The starting design was an antibody Fv modelled against SdhE, an FAD assembly factor from Alphaproteobacteria, with both variable domains touching the target.

Target sequence: MDARRRKLLFRANHRGFKEMDMMMGEFAGKHLDQMDEKALDEFERLLDTDDQDVYGWIIGREQEPEMLQGKVMDMLKAFDLPTHMKEKGLL

Starting design: VH: QVQLVQSGAEVKKPGASVKVSCKASGYTLTGYDMNWMRQAPGQGLEWMGWILTHFRLPTYADKFQGRVTFTLDTSISTAYMELSRLRSDDTAVYYCARAGGYKSEDDSVKWGQGTLVTVSS VL: DVVMTQSPLSLPVTLGQPASISCRSSQSLVYGDGNNYLHWYLQKPGQSPQLLIYLASNRDWGVPDRFSGSGSGTDFTLKISRVEAEDVGVYYCMQDAHIPDTFGQGTKLEIK

Here is the predicted structure of the unmutated complex.
């Protein structure tokens, strides 16, 4: 894992509230190594965005703005957190 | 506009189970996480756990782990709490409460009206 | 578990006078976004709890401005500038910064 990915993984695990800490940290742990540079840029923009807004977009409370639409947001919305955590033995 | 309407009072014997429903209206059930609390007669409030509704991922307080299950039926906009192996000290009013996003009045925390569950021989 | 300690537990107040309720937590309630995840609820007789103050100091919609919240970290205060008859009930502080979510014991406000 290169320096950029290590920094993004650290940021994903240090979010503004407990739901985002868990969801975003587990997502990054699973997917971050497979992201190309465009996906890393998209992910970084989301990590720079207010956590309440991002959480609301992921869970369908609100629609994300067009400039934040993309493959990474789609992956976050589709992330099967329960199955992932069960496979890790965290449930 | 936003409402949580819970199922009616129940009387149960020790060892039985109870399933309390919480029907959401005025918003999309999976757009807000759901908490469950209870309040024994004359006593304070106790958090039982929550369910991350989008993920269908429950977390239970340790005291209830192994006896409580939270589920959703999104086709009827309803959350459920089931508590098994009931004891007399499970007699309480049970509440569902939608978590808030703190951005507007429609985004605020909402509580159901409560469901009295009485456990007696 | 974070222990939430309210003081006083019984609060008789003369109508029209101020009231103050203290809530102390065993751990800091400041989370990564800088907010204090401490909320105040009022449970009127025979009713479900209703939110008064969220994130330590913000009044919920429709809550009269005679209610105010303050404090940070581990020490929080709810104030009522002039108590009215409709303010009777049990006041709870609650934290959701740490799992499990926990409530204070409650403060029963009565008109003497």
């Amino acid at each position: 894992m290169d320096a950029r990915r290590r920094k993004l993984l650290f940021r994903a695990n240090h979010r503004g509230f407990k739901e985002m800490d868990m969801m975003m940290g587990e997502f990054a742990g699973k997917h971050l190594d497979q992201m190309d540079e465009k996906a890393l840029d998209e992910f970084e923009r989301l990590l720079d965005t207010d956590d309440q807004d991002v959480y609301g977009w992921i869970i369908g409370r609100e629609q994300e703005p067009e400039m934040l639409q993309g493959k990474v947001m789609d992956m976050l919305k589709a992330f099967d957190l329960p199955t992932h955590m069960k496979e890790k033995g965290l449930l | 506009q936003v409402q949580l309407v819970q199922s009616g009072a129940e009387v149960k014997k020790p060892g039985a189970s109870v399933k309390v429903s919480c029907k959401a209206s005025g918003y999309t059930l999976t757009g807000y996480d759901m908490n469950w609390m209870r309040q024994a007669p004359g006593q304070g409030l106790e958090w039982m756990g929550w369910i991350l509704t989008h993920f269908r991922l429950p977390t239970y307080a340790d005291k209830f782990q192994g006896r409580v299950t939270f589920t959703l039926d999104t086709s009827i906009s309803t959350a459920y709490m089931e508590l098994s192996r009931l004891r007399s000290d499970d007699t309480a009013v049970y509440y569902c409460a939608r978590a808030g996003g703190y951005k507007s009045e429609d985004d605020s925390v909402k509580w159901g009206q409560g469901t009295l569950v009485t456990v007696s021989s | 578990d974070v222990v939430m300690t309210q003081s006083p537990l019984s609060l008789p107040v003369t109508l029209g006078q101020p009231a103050s309720i203290s809530c102390r937590s065993s751990q800091s309630l400041v989370y990564g976004d800088g907010n204090n995840y401490l909320h105040w609820y009022l449970q009127k007789p025979g009713q479900s709890p209703q939110l008064l103050i969220y994130l330590a100091s913000n009044r919920d919609w429709g809550v009269p401005d005679r209610f105010s919240g303050s404090g940070s970290g581990t020490d929080f205060t709810l104030k009522i500038s002039r108590v009215e008859a409709e303010d009777v009930g049990v006041y709870y502080c609650m934290q959701d910064a740490h799992i499990p979510d926990t409530f204070g014991q409650g403060t029963k406000l009565e008109i003497k």

Numbering runs sequentially along each chain. Binder residues are marked VH or VL, and unmarked ones belong to SdhE.

The VL loops sat over the stretch from Gly16 to Asp21, with VL Asp101 forming a salt bridge to Lys18. CDR-H2 covered a hydrophobic patch including Met23, Ile59, Leu81 and Pro82, while CDR-H1 lay against Arg61. All structures and binding outcomes here were computed, and none was measured.

## VL Y37R

VL Tyr37, in CDR-L1, only grazed Gly16, Phe17 and Gln52. With arginine in its place, predicted binding rose sharply.

The arginine hydrogen-bonded to the Gly16 backbone and lay against Phe17. Its long, flexible side chain probably brought a donor within reach of a loop that the rigid ring had hardly engaged. This mutant became the working design.

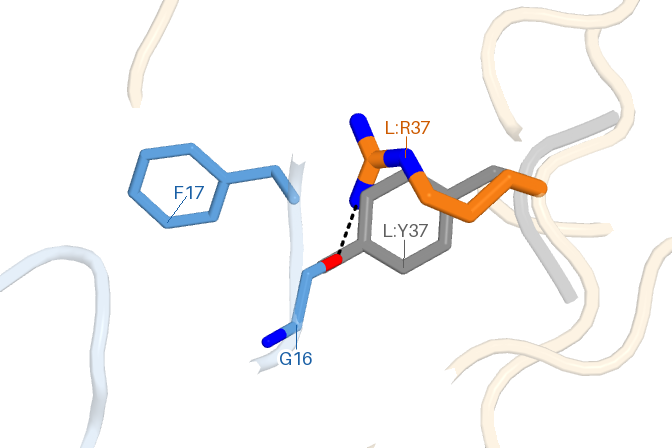
VL Y37R beside Gly16 and Phe17, with the old binder laid onto the new pose (old side chain gray, new one orange, target residues blue). In every panel, a dashed line is a polar contact in that particular model; the text goes by what most predictions agree on, which may be fewer bonds.

## VH F55E

This mutation put glutamate in place of VH Phe55, whose ring rested on Met23, Ile59, Leu81 and Pro82. Next to the working design, the mutant was predicted to bind far worse.

It could not be placed reliably on the target, so its contacts were unknown. The likely problem was the cost of burying a charge among nonpolar side chains, on top of losing the ring. Phenylalanine stayed.

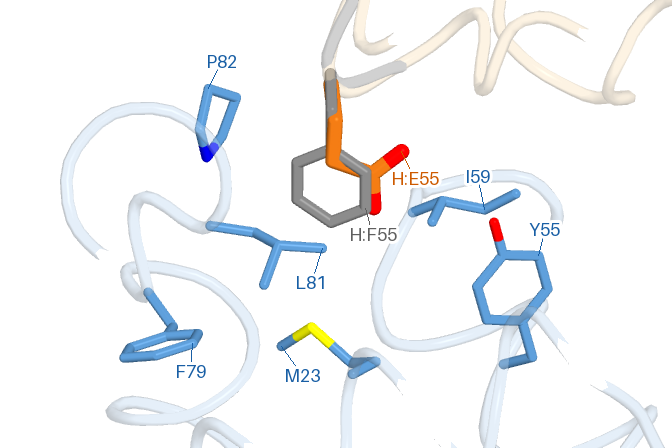
VH F55E laid onto the earlier pose, among the target's Met23, Ile59, Leu81 and Pro82.

## VL Y31N

VL Tyr31 lay along Arg15 through Lys18 and against Asp21, hydrogen-bonding to Asp21 and the Lys18 backbone. Asparagine here made for a worse binder in the model.

The new side chain touched only Gly16, and nearby VL Asp33 lost its own contact with that residue. Asparagine can form hydrogen bonds, but it was probably too short to reach the tyrosine's partners. The mutation was dropped.

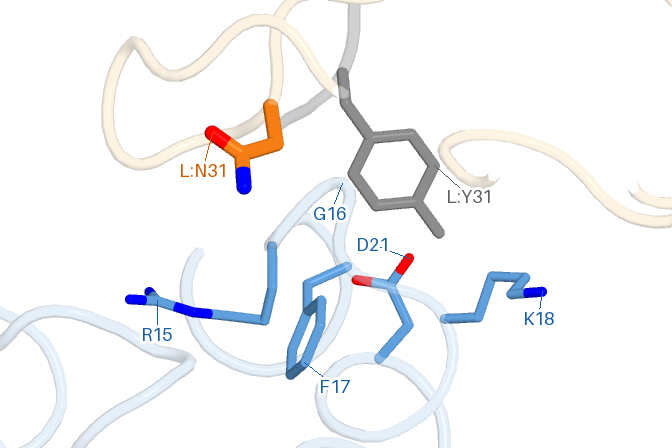
VL Y31N with the target's Arg15 through Lys18 and Asp21.

## VH G101H

VH Gly101, in CDR-H3, made only marginal contact with Gln52 and Arg61. The histidine mutant was predicted to associate less readily than the working design.

Histidine did pack against both residues, so the contacts alone did not explain the loss. A bulky polar ring may have cost more to accommodate than it returned. It was not kept.

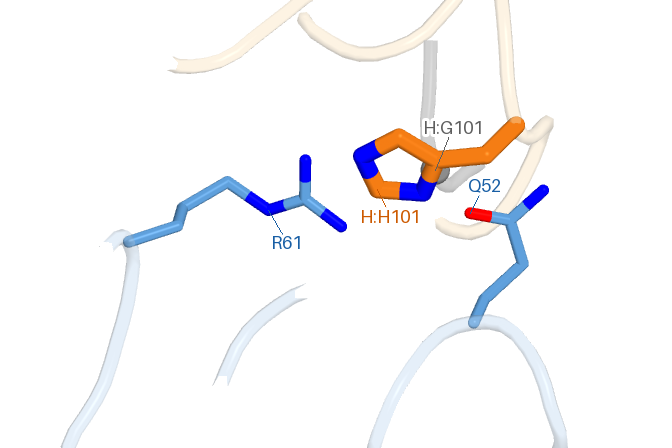
VH G101H next to the target's Gln52 and Arg61.

## VL H98F

VL His98, in CDR-L3, just brushed Lys18. Swapping in phenylalanine left the expected binding about the same.

The new ring scarcely reached Lys18 either, which suggested that neither side chain contributed much to the interface. The working design kept histidine.

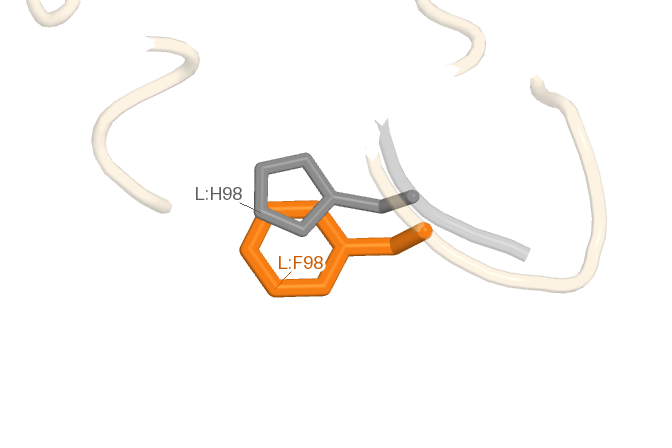
VL H98F, with no target residue close enough to draw.

## VL Y31W

Here tryptophan replaced VL Tyr31, which spanned Arg15 through Lys18 and hydrogen-bonded to Asp21. Modelled association was strongly disfavored relative to the working design.

No trustworthy bound arrangement emerged. One plausible reading is that the broader indole could not fit along the loop or reproduce the bonding of the tyrosine hydroxyl, so being aromatic was not enough. The mutation was discarded.

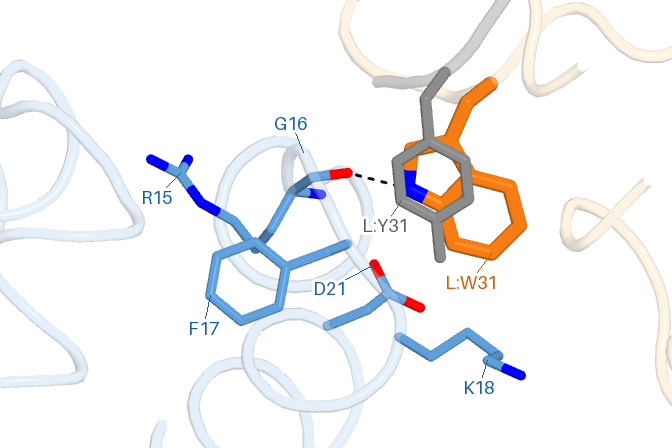
VL Y31W shown with Arg15 through Lys18 and Asp21 of SdhE.

## VH F55I

Isoleucine was tried in place of VH Phe55, the CDR-H2 ring contacting Met23, Ile59, Leu81 and Pro82. Binding dropped, according to the model.

Isoleucine held on to Leu81 and Pro82 but no longer reached Met23 or Ile59. VH His54 also lost its hydrogen bond to the Ile59 backbone, and VL Asp33 ended up near the like-charged Asp51. A smaller hydrophobic residue apparently covered too little of the patch, though the penalty was milder than with glutamate. Phenylalanine was retained.

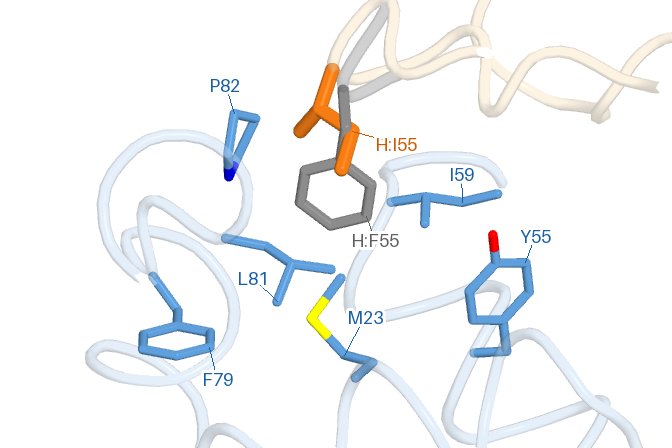
VH F55I among the target's Met23, Tyr55, Ile59, Phe79, Leu81 and Pro82.

## VH G31R

VH Gly31, in CDR-H1, hydrogen-bonded to Arg61 through its backbone. Compared with the working design, the arginine mutant was predicted to bind about equally well.

The backbone bond survived, and the new side chain packed against Gly60 and Arg61 while hydrogen-bonding to the Gly60 backbone. The cost of ordering a flexible arginine beside another positive charge may have cancelled those gains. Glycine stayed.

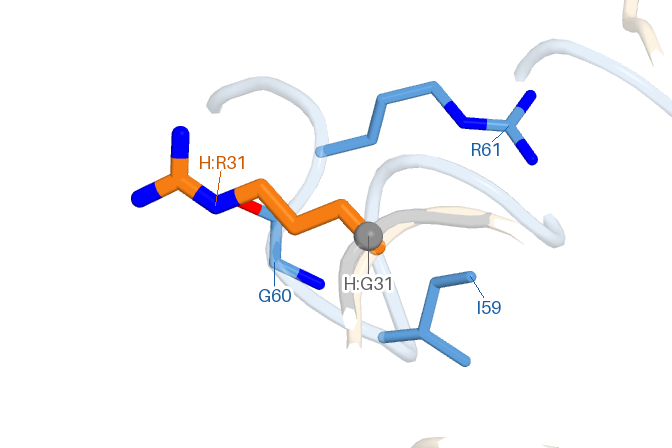
VH G31R alongside the target's Ile59, Gly60 and Arg61.

## VH G100N

VH Gly100, in CDR-H3, sat at the edge of contact with Gln52. Changing it to asparagine made for an essentially unchanged binder in the prediction.

Asparagine was just as peripheral. Nearby VH Tyr102 settled against Gln52, but that was seemingly too little to matter, and the mutation was not carried forward.

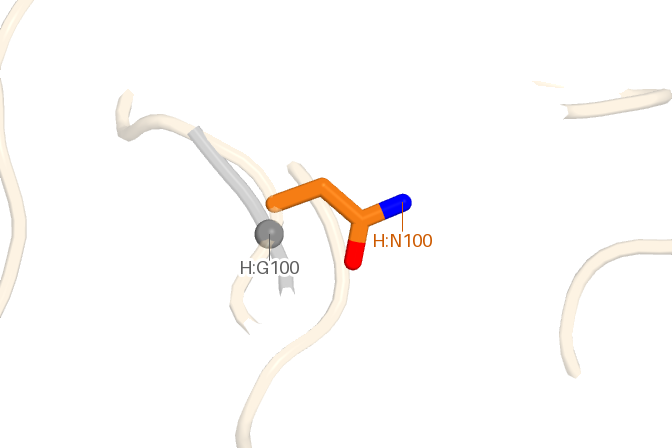
VH G100N, with no SdhE residue within drawing distance.

## VH G101V

This mutant placed valine at VH Gly101, which had only skimmed Gln52 and Arg61. In the model, it associated more readily than the working design.

Valine packed against both residues. Since histidine had done so too and fared worse, the difference probably lay in the kind of side chain: compact, nonpolar valine could rest on the aliphatic parts of Gln52 and Arg61 without burying polar atoms of its own. VH G101V joined VL Y37R in the working design.

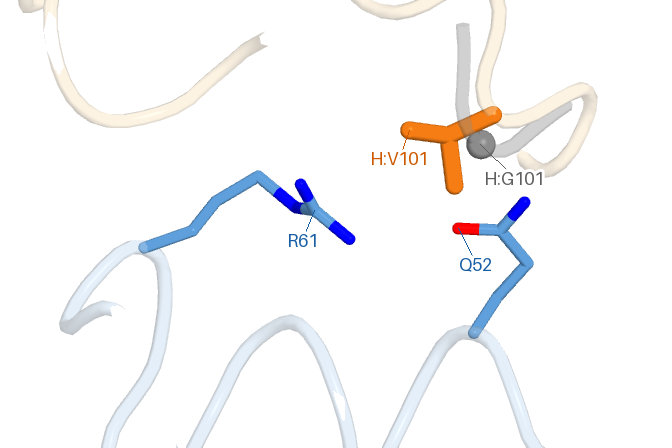
VH G101V with Gln52 and Arg61 of SdhE.

## VH V101D

The newly installed VH Val101, resting on Gln52 and Arg61, was changed to aspartate. This was expected to make binding weaker.

Aspartate kept the Gln52 contact and formed a salt bridge with Arg61, while VL Asp33 lost a backbone hydrogen bond to Arg15. The salt bridge probably did not repay the cost of stripping water from a carboxylate and giving up nonpolar packing. Valine stayed.

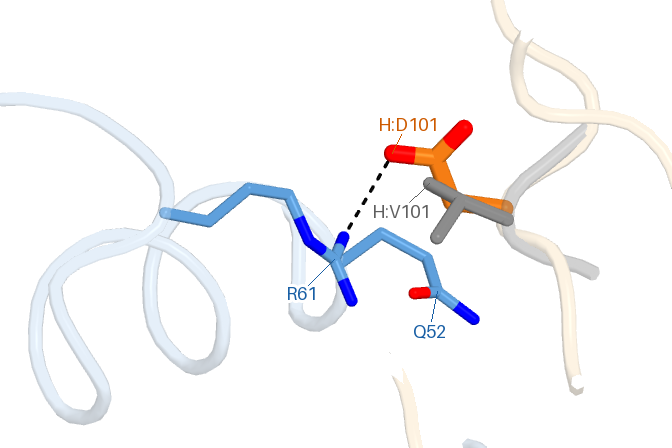
VH V101D beside the target's Gln52 and Arg61.

## VL Y31R

Arginine replaced VL Tyr31, which ran along Arg15 through Lys18 with hydrogen bonds to Asp21 and the Lys18 backbone. For this mutant, computed association was favored over the working design.

Arginine formed a salt bridge with Asp21, hydrogen-bonded to the Arg15 backbone and still packed along Gly16, Phe17 and Lys18. The gain came despite lost hydrogen bonds from VL Asp33 to Arg15 and from VL Arg37 to Gly16. Arginine likely offered the reach that asparagine lacked and the flexibility that tryptophan lacked, along with a complementary charge. It entered the working design.

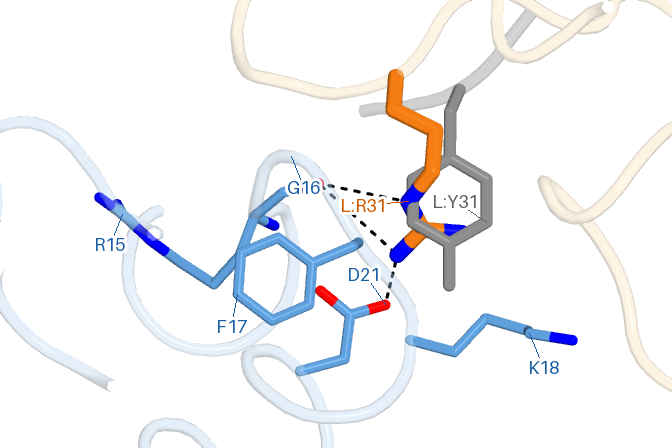
VL Y31R alongside the target's Arg15 through Lys18 and Asp21.

## VL G32S

VL Gly32 shared a backbone-to-backbone hydrogen bond with Arg15. When serine was tried, modelled binding held steady.

Serine hydrogen-bonded to the backbones of His14 and Arg15, but VL Arg31 lost its packing against Lys18. That looked like an even trade, and glycine was kept.

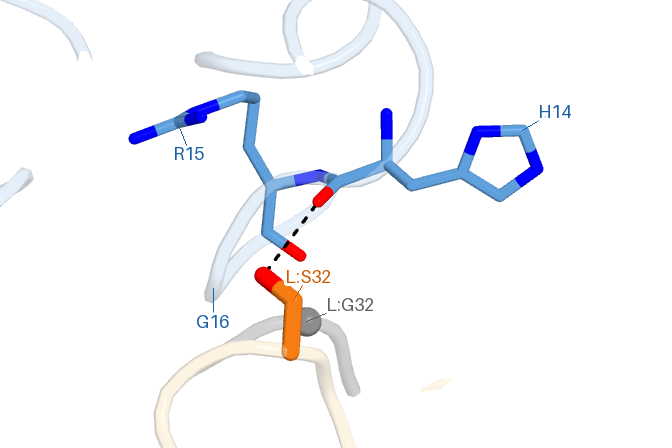
VL G32S near the target's His14, Arg15 and Gly16.

## VL N36S

VL Asn36, in CDR-L1, had no consistent contact with SdhE. The serine mutant was predicted to bind about as well as the working design.

Serine found no lasting partner either, which probably explained the indifference. Asparagine remained.

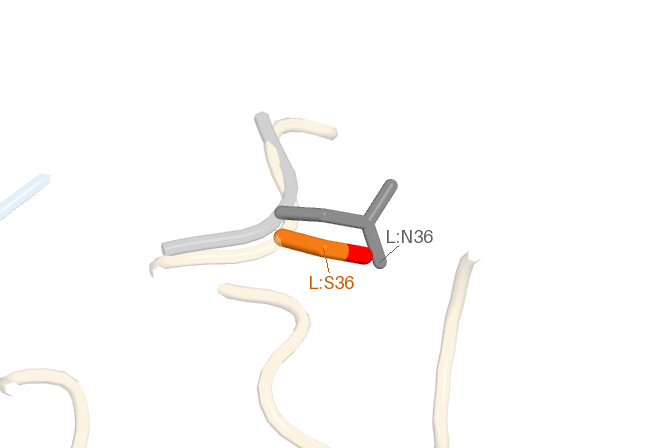
VL N36S, with no target residue near enough to show.

## VH L57Y

VH Leu57, in CDR-H2, leaned on Leu81 and Pro82. Tyrosine there made for a binder of about the same predicted strength.

The ring kept Pro82, gave up Leu81 and reached Met22 and Met85. It appeared to exchange one piece of hydrophobic surface for another of similar value, so leucine stayed.

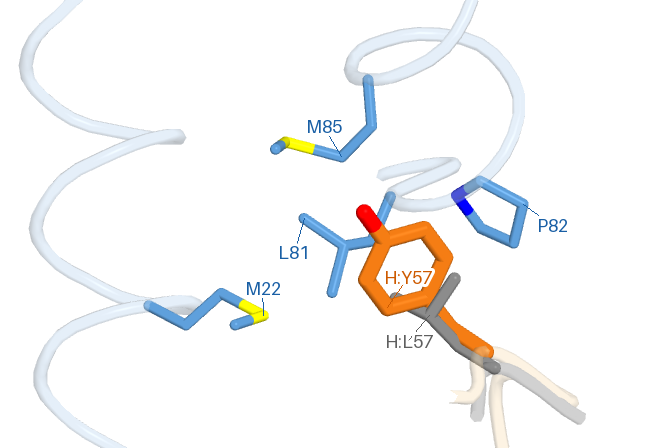
VH L57Y among the target's Met22, Leu81, Pro82 and Met85.

## The final design and what SdhE wants

The best design carried VH G101V and VL Y31R/Y37R. It was predicted to bind far better than the starting design, and its interface was modelled with confidence.

Final design: VH: QVQLVQSGAEVKKPGASVKVSCKASGYTLTGYDMNWMRQAPGQGLEWMGWILTHFRLPTYADKFQGRVTFTLDTSISTAYMELSRLRSDDTAVYYCARAGVYKSEDDSVKWGQGTLVTVSS VL: DVVMTQSPLSLPVTLGQPASISCRSSQSLVRGDGNNRLHWYLQKPGQSPQLLIYLASNRDWGVPDRFSGSGSGTDFTLKISRVEAEDVGVYYCMQDAHIPDTFGQGTKLEIK

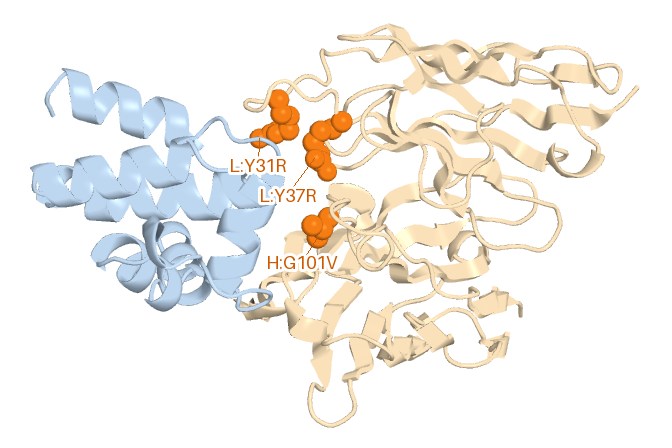
The whole final complex, with SdhE pale blue, the binder pale orange and the side chains changed from the start as orange spheres.

Along the target's Arg15 to Asp21 stretch, the predictions favored long, flexible, positively charged side chains: arginine at VL 31 to pair with Asp21, and arginine at VL 37 to lie against Phe17. On the hydrophobic patch they favored phenylalanine at VH 55, large enough to span Met23, Ile59, Leu81 and Pro82, with either leucine or tyrosine at VH 57. Against Gln52 and Arg61, they preferred a compact nonpolar valine at VH 101. VH Trp50 and VL Asp101 engaged Lys18 in both the starting and final designs, but their importance was not tested.

The predictions argued against a negative charge or a smaller side chain at VH 55, a short amide or a broad indole at VL 31, and histidine or aspartate at VH 101. Mutations at VH 100, VL 36 and VL 98, where the new residue still hardly met the target, changed little. Extra hydrogen bonds and salt bridges did not guarantee better predicted binding, and seemed to help most when the side chain also preserved the packing at its site.